Target, the cyclic nucleotide-binding domain-containing protein from Hyphomicrobium: MAIDALVKPLLALPLFQGLTPLQLTEIVRRAERIIYRPGDAIIAEDEPSDAAIVIVSGTSVRINDHRDVPQKSRGETLPEGVMIAELAMFIELVHTTTVIAQSQVKALRLTRQKMHELMEEDAGLARHFSSCITTRLKLLAHDMKAVDTIMERAAIAPQLPQVRPNLPVDAHPG
Starting binder, a 65-residue minibinder: MTREERERLFERVEAQARLLGQLWRFFREWLDPGDPLGRESRRLLDEADATLARIRAHQAIIRRQ

Predicted structure:
């Protein structure tokens, strides 16, 4: 696939918004291109992460392994252009879900090693990602105040119905 | 909202706070000393810790009921 075609899926990713075309091109040049076959695990629960995975084309499903949801074969279909395990580009994490290819899947692997090399070469890139994390801290602070209010009201009036907030923390970690 | 639903929300928020704290400790190694971004992030993490403490206090009250 041509580099221009591989840059386009990155343009919509929140972590990459505000990066220059040159920065995005350098990320694509350092990415590993990979093809998964139907049934392949793109990520597997409990395995250490070493890369973020961008789905360029094809269908895949995230399997919810939470013990409160007994339907382990039922999955959440993931859209093309999604980034899986995005924070693995920065630090080592352990995957909390499994993602399975349902068709042939073309993907980019953005390895932690290559992303660290780019950040060493381009301090602006490192600062960009730091700013993105700070923005996430601001959003978390907002959500935490909402949860604090929910808990406070429950402590004061446990028998009254509680209003359920719309919290972005209901999203699955990638 | 049930007690179980509230506890799941708190667990998710607490897990996110832990993760973002880990990421911030990583990213501060990449910023110049004195970068305003560093001060803002530290302030936000301190605020998150204070809020988590308040939530735990309310949770303790709820559990005694």
């Amino acid at each position: 696939m041509a580099i221009d075609a591989l840059v386009k899926p990155l343009l919509a990713l929140p972590l990459f918004q505000g990066l220059t075309p040159l920065q995005l091109t350098e990320i694509v040049r350092r990415a590993e291109r990979i093809i998964y076959r139907p049934g392949d695990a793109i990520i597997a629960e409990d395995e250490p992460s070493d890369a973020a995975i961008v789905i360029v084309s094809g269908t895949s499903v995230r399997i919810n392994d939470h013990r409160d949801v007994p339907q382990k074969s039922r999955g959440e279909t993931l859209p093309e252009g999604v980034m899986i395990a995005e924070l693995a580009m920065f630090i080592e994490l352990v995957h909390t879900t499994t993602v399975i290819a349902q068709s042939q899947v073309k993907a980019l692997r953005l390895t932690r090693q290559k992303m660290h090399e780019l950040m060493e070469e381009d301090a602006g890139l490192a600062r960009h990602f730091s700013s993105c994390i700070t923005t996430r801290l601001k959003l978390l602070a907002h959500d935490m105040k909402a949860v604090d209010t929910i808990m406070e009201r429950a402590a004061i009036a446990p028998q009254l119905p509680q209003v359920r907030p719309n919290l972005p923390v209901d999203a699955h970690p990638g | 909202m049930t007690r179980e639903e509230r506890e799941r929300l708190f667990e998710r928020v607490e897990a996110q706070a832990r993760l973002l704290g880990q990421l911030w400790r990583f990213f501060r190694e990449w910023l110049d000393p004195g970068d305003p971004l560093g001060r803002e992030s530290r302030r936000l993490l301190d605020e998150a810790d204070a809020t988590l403490a308040r939530i735990r206090a309310h949770q303790a009250i709820i559990r005694r009921q």

Domains of this family are best known for binding cyclic nucleotides such as cAMP. Every structure and every binding outcome described here was computed, not measured.

The site was mostly helical and largely greasy. Target residues Leu87, Phe90, Ile91, His116 and Met119 lined one part of it, and Phe129, Ser130, Ile133, Thr134, Leu137, Leu140 and Met144 continued it towards Val147, Asp148 and Met151. Charged residues, among them Arg127, Lys138, Lys145 and Asp148, were interspersed. The starting binder laid two helices, joined by a short loop, against this surface. Its first helix contributed Leu20, Leu23, Phe26, Phe27 and Trp30, and its second contributed Leu37, Leu44, Leu45, Ile55 and Ile62. Salt bridges from binder Asp35 to target Arg127 and from binder Arg54 to target Asp148 added polar contacts.

Step 1 tested isoleucine in place of Phe26, on the binder's first helix. The mutant was predicted to bind about as tightly as the starting design, which stayed the best design so far. Phe26 had rested against the target's Phe90, Ile91, His116 and Met119, while Ile26 kept only Ile91. The smaller side chain was still hydrophobic, which may be why so much lost contact cost so little.

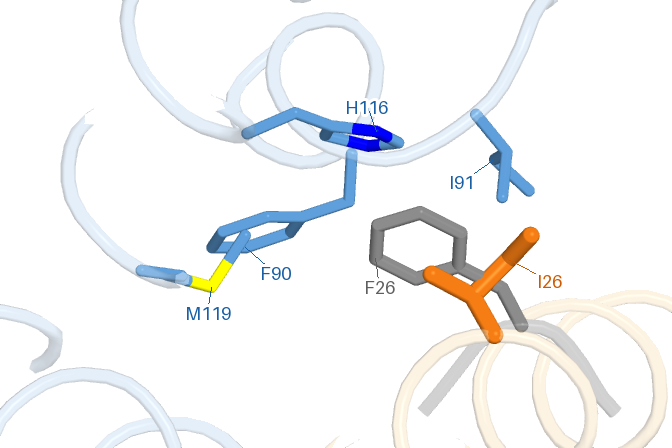
Isoleucine in place of Phe26, with the old side chain in gray, the new one in orange and target residues Phe90, Ile91, His116 and Met119 in blue. Throughout, dashed lines are the polar contacts of just the one model drawn; the text follows the consensus of the predictions, so the two can differ.

Step 2 combined four mutations: leucine in place of Met1, alanine in place of Arg12, tyrosine in place of Phe27 and glycine in place of Leu31. Together they were predicted to bind more weakly, and the starting design was kept. Alanine at position 12 gave up a salt bridge to target Asp170. Phe27 had touched target Phe90, Met119, Phe129, Ser130 and Ile133, but Tyr27 held only Ser130, and Gly31 had almost no contact with that same serine. Met1 had been marginal before and remained so as leucine. Lost charge pairing and lost hydrophobic contact are both plausible causes, and the combination does not separate them.

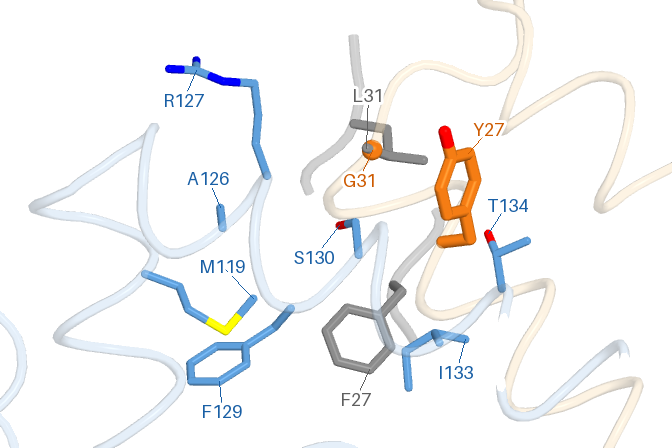
Tyrosine in place of Phe27 and glycine in place of Leu31, near target residues Met119, Phe129, Ser130 and Ile133.

Step 3 placed glutamine at position 45 of the second helix, in place of Leu45. This single mutation was predicted to weaken binding, so it was not carried forward. Leu45 had sat against target Leu137, and Gln45 made no lasting contact with the target. A polar amide is a poor partner for a leucine side chain, which probably accounts for at least part of the loss. Binder Ile55 and His58 also each lost a contact further along the helix.

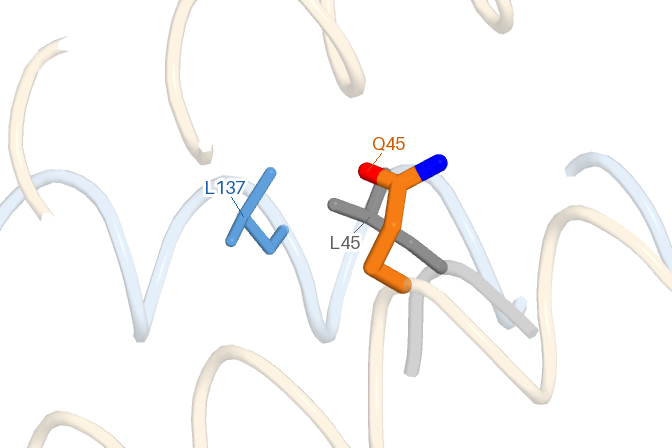
Glutamine in place of Leu45, beside target residue Leu137.

Step 4 brought in asparagine in place of Arg8, tryptophan in place of Phe10, isoleucine in place of Leu31 and leucine in place of Ala48. The set was predicted to bind more weakly than the best design so far, which was left unchanged. Position 48 gained contact: Ala48 had met only target Met144, whereas Leu48 also reached Leu140 and Ala141. Ile31 kept the contact with target Ser130, and positions 8 and 10 had hardly touched the target to begin with. Binder Arg6, however, lost its contacts with Ile150, Met151 and Ala154. The contacts do not show which mutation was responsible.

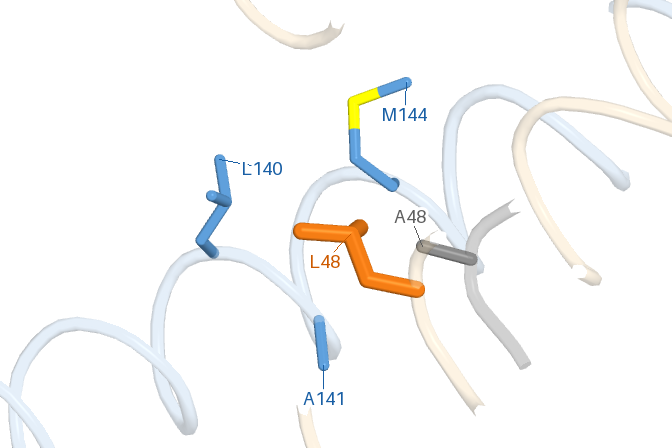
Leucine in place of Ala48, near target residues Leu140, Ala141 and Met144.

Step 5 put methionine in place of Leu20, in the middle of the first helix. The mutant was predicted to bind more tightly and became the best design so far, so Met20 was present in the steps that followed. Leu20 had touched the target's Arg136, Leu137 and Leu140; Met20 kept the two leucines and let go of the arginine. An unbranched, flexible hydrophobic side chain may suit this greasy patch slightly better, although the contacts themselves show no clear gain there.

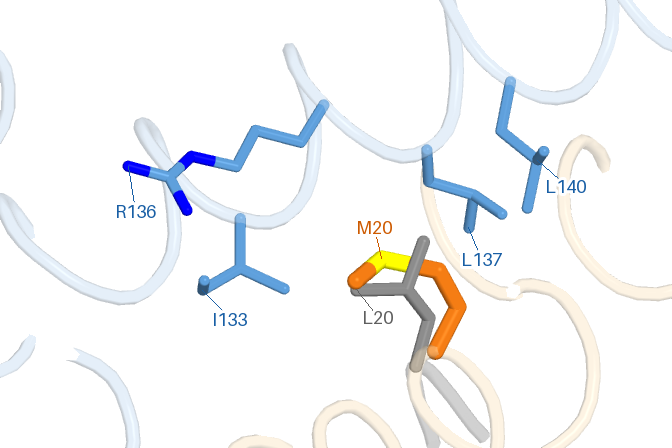
Methionine in place of Leu20, near target residues Ile133, Arg136, Leu137 and Leu140.

Step 6 returned to position 27, with tryptophan in place of Phe27. It was predicted to bind much more weakly, and the mutation was dropped. Phe27 had been in contact with target Phe90, Met119, Phe129, Ser130 and Ile133, and Trp27 held only Ser130 and Ile133. Neighbouring binder residues were disturbed as well, with Trp30 losing Ala126 and Leu31 losing Ser130. The likeliest reading is that the larger ring system was too bulky for the space available.

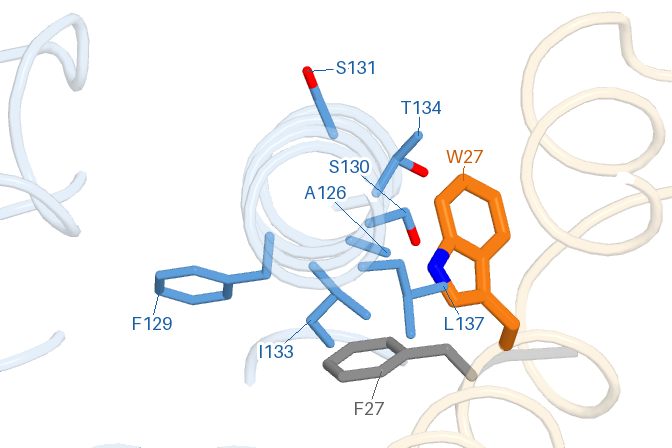
Tryptophan in place of Phe27, near target residues Ala126, Phe129, Ser130, Ile133 and Thr134.

Step 7 tried leucine in place of the same Phe27. Predicted binding was essentially unchanged, and the best design so far stayed as it was. Leu27 kept Ser130 and Ile133 of the target, the same pair that tryptophan had kept, so the contacts lost at this position cannot by themselves explain the tryptophan result. Leucine is smaller than phenylalanine yet still hydrophobic, which fits the idea that excess size, not the loss of an aromatic ring, was the problem.

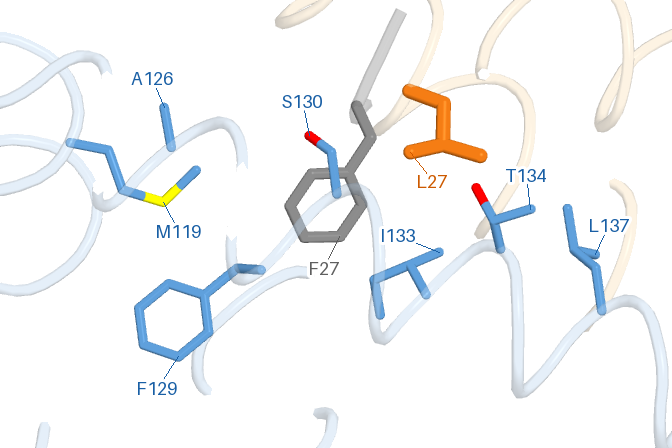
Leucine in place of Phe27, near target residues Met119, Phe129, Ser130 and Ile133.

Step 8 joined tryptophan in place of Thr2, serine in place of Leu23, methionine in place of Phe26 and serine in place of Leu44. The combination was predicted to bind more weakly and was set aside. Trp2 made new contacts with target Gln162, Arg164 and Pro165, where Thr2 had made none. In the centre, Leu23 had touched Leu87, Phe90, Ile91 and Ile133, but Ser23 kept only Ile133. Met26 lost His116 and Met119, while Ser44 still met Leu137 and Lys138. Replacing a buried leucine with a small polar serine is a likely contributor, though no mutation was tested separately here.

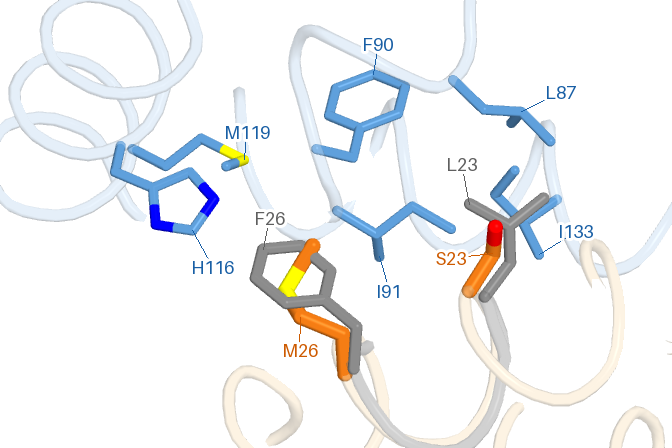
Serine in place of Leu23 and methionine in place of Phe26, near target residues Leu87, Phe90, Ile91, His116, Met119 and Ile133.

Step 9 combined glutamate in place of Gln16, isoleucine in place of Leu23, histidine in place of Glu40 and valine in place of Ile55. These were predicted to bind much more weakly, and none was kept. Glu16 still touched target Leu140 but now lay near Asp143, a residue of like charge. Ile23 gave up Leu87, Phe90 and Ile91 for Leu137, His40 moved from Thr134 to Lys138, and the shorter Val55 kept Asp148 but lost Met144 and Val147. Repulsion between the two acids may have contributed, but the share of each mutation is unknown.

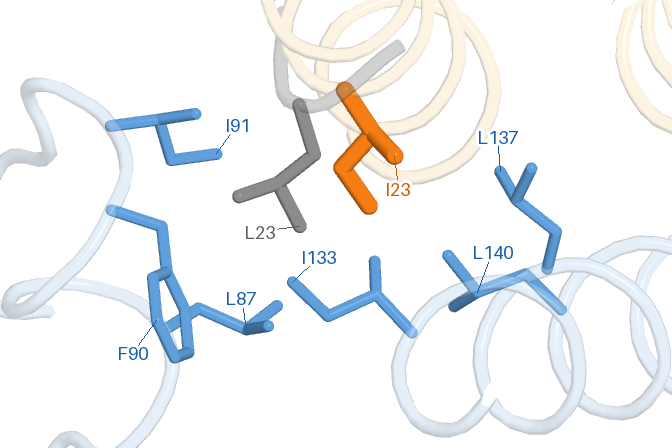
Isoleucine in place of Leu23, near target residues Leu87, Phe90, Ile91, Ile133 and Leu137.

Step 10 tested arginine in place of Leu31, in the loop between the helices. The mutant was predicted to bind more weakly, and Leu31 was retained. Leu31 had rested on target Ser130, and Arg31 formed a hydrogen bond to that serine instead. The new bond evidently did not compensate. One possible reason is that arginine brought another positive charge to a region where the target already has Arg127.

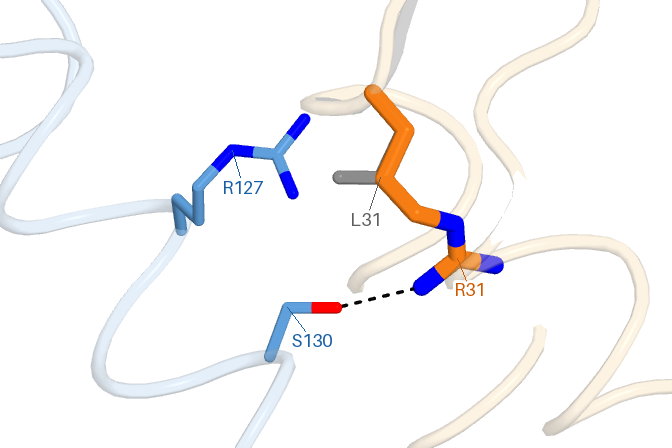
Arginine in place of Leu31, near target residues Arg127 and Ser130.

Step 11 placed alanine in place of Val13 on the first helix. Binding was predicted to be weaker, and the change was not adopted. Val13 had touched Met144 and Val147 of the target; Ala13 was too short to do more than graze them. The loss of hydrophobic surface is a reasonable explanation. Some contacts of binder Arg6 and Phe27 disappeared too.

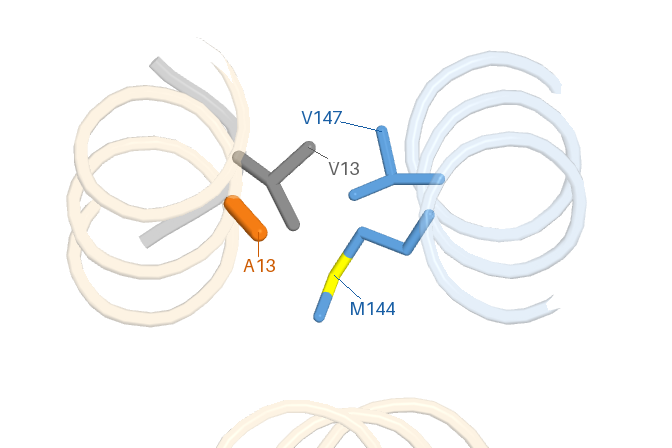
Alanine in place of Val13, near target residues Met144 and Val147.

Step 12 substituted methionine in place of Ile62, near the end of the second helix. This was predicted to bind much more weakly, so Ile62 stayed. Ile62 had met target Met151, Ala154 and Ala155, and Met62 kept only the two alanines. Binder Gln65 also lost its hydrogen bond to the backbone of Ala155. These losses point in the right direction, but they look modest beside so large a predicted drop.

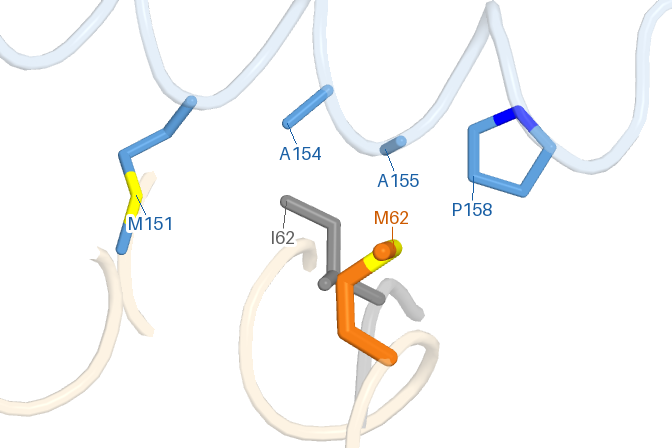
Methionine in place of Ile62, near target residues Met151, Ala154 and Ala155.

Step 13 grouped isoleucine in place of Leu9, methionine in place of Phe26, isoleucine in place of Leu44 and arginine in place of His58. The group was predicted to bind much more weakly and was rejected. Ile9 kept target Val147 but lost Met151. Met26 lost only Met119, Ile44 held both Leu137 and Lys138, and Arg58 exchanged a hydrogen bond with Asp148 for a salt bridge. Most direct contacts therefore survived, and they do not explain the size of the drop.

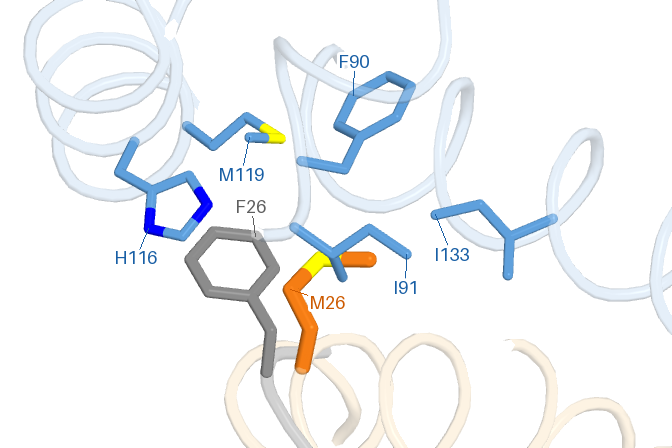
Methionine in place of Phe26, near target residues Phe90, Ile91, His116 and Met119.

Step 14 made four mutations on the second helix: tryptophan in place of Leu37, methionine in place of Leu44, alanine in place of Leu45 and aspartate in place of Arg54. They were predicted to bind much more weakly, and the best design so far was unchanged. Leu37 had covered target Arg127, Ser130, Ser131 and Thr134, but Trp37 only grazed Arg127. Met44 and Ala45 made no steady contact. Asp54 replaced a salt bridge to target Asp148 with a second negative charge, a swap likely to be unfavourable, although its effect was not isolated.

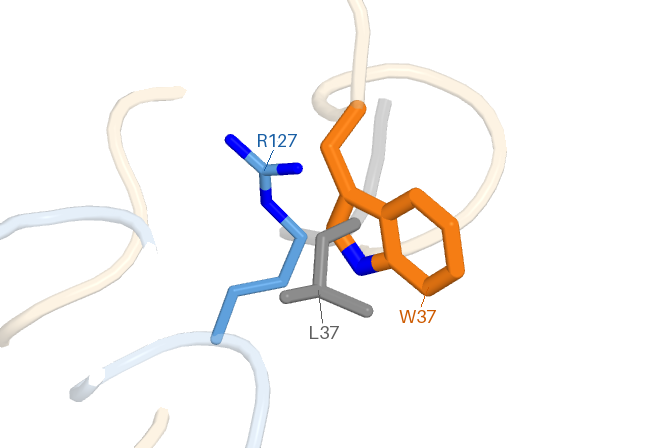
Tryptophan in place of Leu37, near target residue Arg127, with the old binder laid onto the new pose.

Step 15 changed the last residue, with tyrosine in place of Gln65. The mutant was predicted to bind more weakly, and Gln65 was kept. The glutamine side chain had hydrogen-bonded to the backbone of target Ala155. Tyr65 lost that bond and lay against Pro158 instead. The missing hydrogen bond is the simplest explanation.

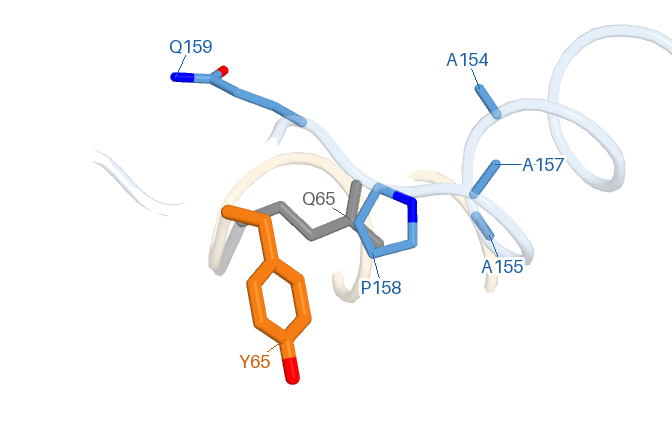
Tyrosine in place of Gln65, near target residues Ala155 and Pro158.

Step 16 put glycine in place of Leu52, on the second helix. Predicted binding was about the same, and the mutation was not carried forward. Leu52 had touched target Met144, which Gly52 scarcely reached, and binder Ala48 lost the same methionine. Small gains by Arg6, Ile55 and Gln59 against Ile150 and Met151 may have offset this.

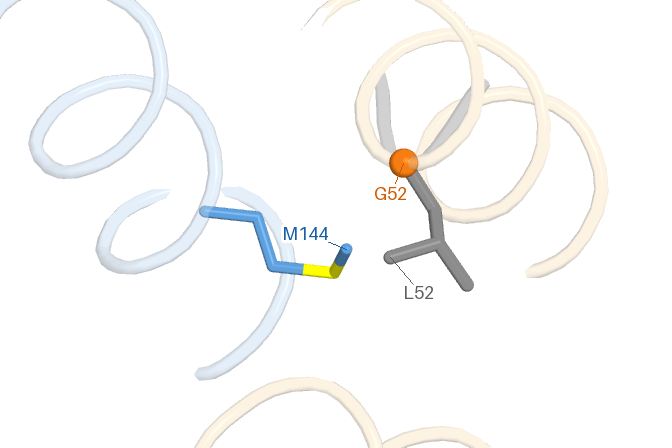
Glycine in place of Leu52, near target residue Met144.

Step 17 combined leucine in place of Phe27, alanine in place of Ser41, phenylalanine in place of Leu45 and serine in place of Thr51. The combination was predicted to bind more tightly and became the best design so far. Leu27 touched target Ser130, Ile133 and Thr134. Ala41 gave up a hydrogen bond to Thr134, Phe45 only brushed Leu137, and Ser51 kept Met144 but not Asp148. The binder also shifted on the target, bringing Gln16 to Leu167 and Leu19 to Leu140 and Pro173. Leucine at position 27 had been neutral when tested alone on the same background, so the gain came from the other mutations or from the combination, and the direct contacts do not say which.

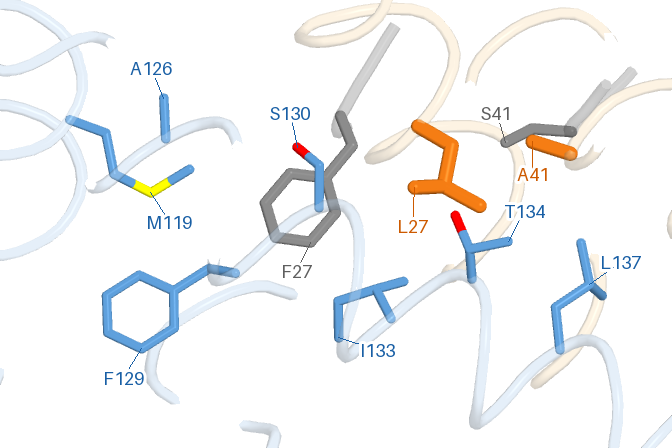
Leucine in place of Phe27 and alanine in place of Ser41, near target residues Met119, Phe129, Ser130, Ile133 and Thr134.

The overall best design carried Met20, Leu27, Ala41, Phe45 and Ser51, and was predicted to bind much more tightly than the starting binder: MTREERERLFERVEAQARLMGQLWRFLREWLDPGDPLGREARRLFDEADASLARIRAHQAIIRRQ

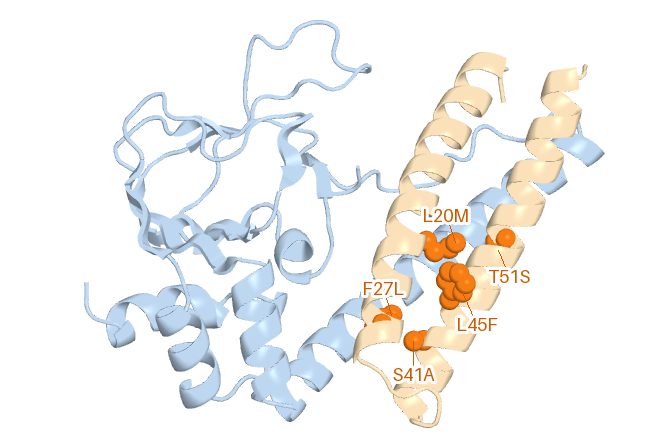
The whole final complex, with the target in pale blue, the binder in pale orange and the side chains that differ from the starting design as orange spheres.

In its modelled complex, the first helix held the target's greasy surface through Val13, Met20, Leu23, Phe26, Leu27 and Trp30, and the second helix did so through Leu37, Leu44 and Ile55. Salt bridges joined binder Glu11 to target Arg67, Asp35 to Arg127 and Arg54 to Asp148.

The predictions favor a binder that offers this target a continuous hydrophobic face with a few well-placed charges. Position 20 is best served by methionine. Position 27 wants a hydrophobic side chain of moderate size: leucine and phenylalanine were equivalent when compared directly, and tryptophan was strongly disfavored. Position 26 tolerated isoleucine, while methionine there appeared only in weaker combinations. Valine at 13 and isoleucine at 62 are worth keeping, as is leucine at 31, where arginine was worse despite its hydrogen bond. Position 45 should not be glutamine; phenylalanine was accepted there within a favorable combination. Position 52 matters little, since even glycine was tolerated. At position 65, glutamine is preferred to tyrosine.

Other lessons are less certain because the mutations came together. Leucine at 23, 37 and 44 looks sensible, as every combination that replaced one of them was predicted to be weaker. The same caution applies to acids facing target Asp143 or Asp148: the pairing of Arg54 with Asp148 seems worth preserving, and negative charge at position 16 or 54 seems best avoided. Finally, the number of contacts alone was a poor guide, because some mutations that lost contacts were predicted to be harmless or even helpful.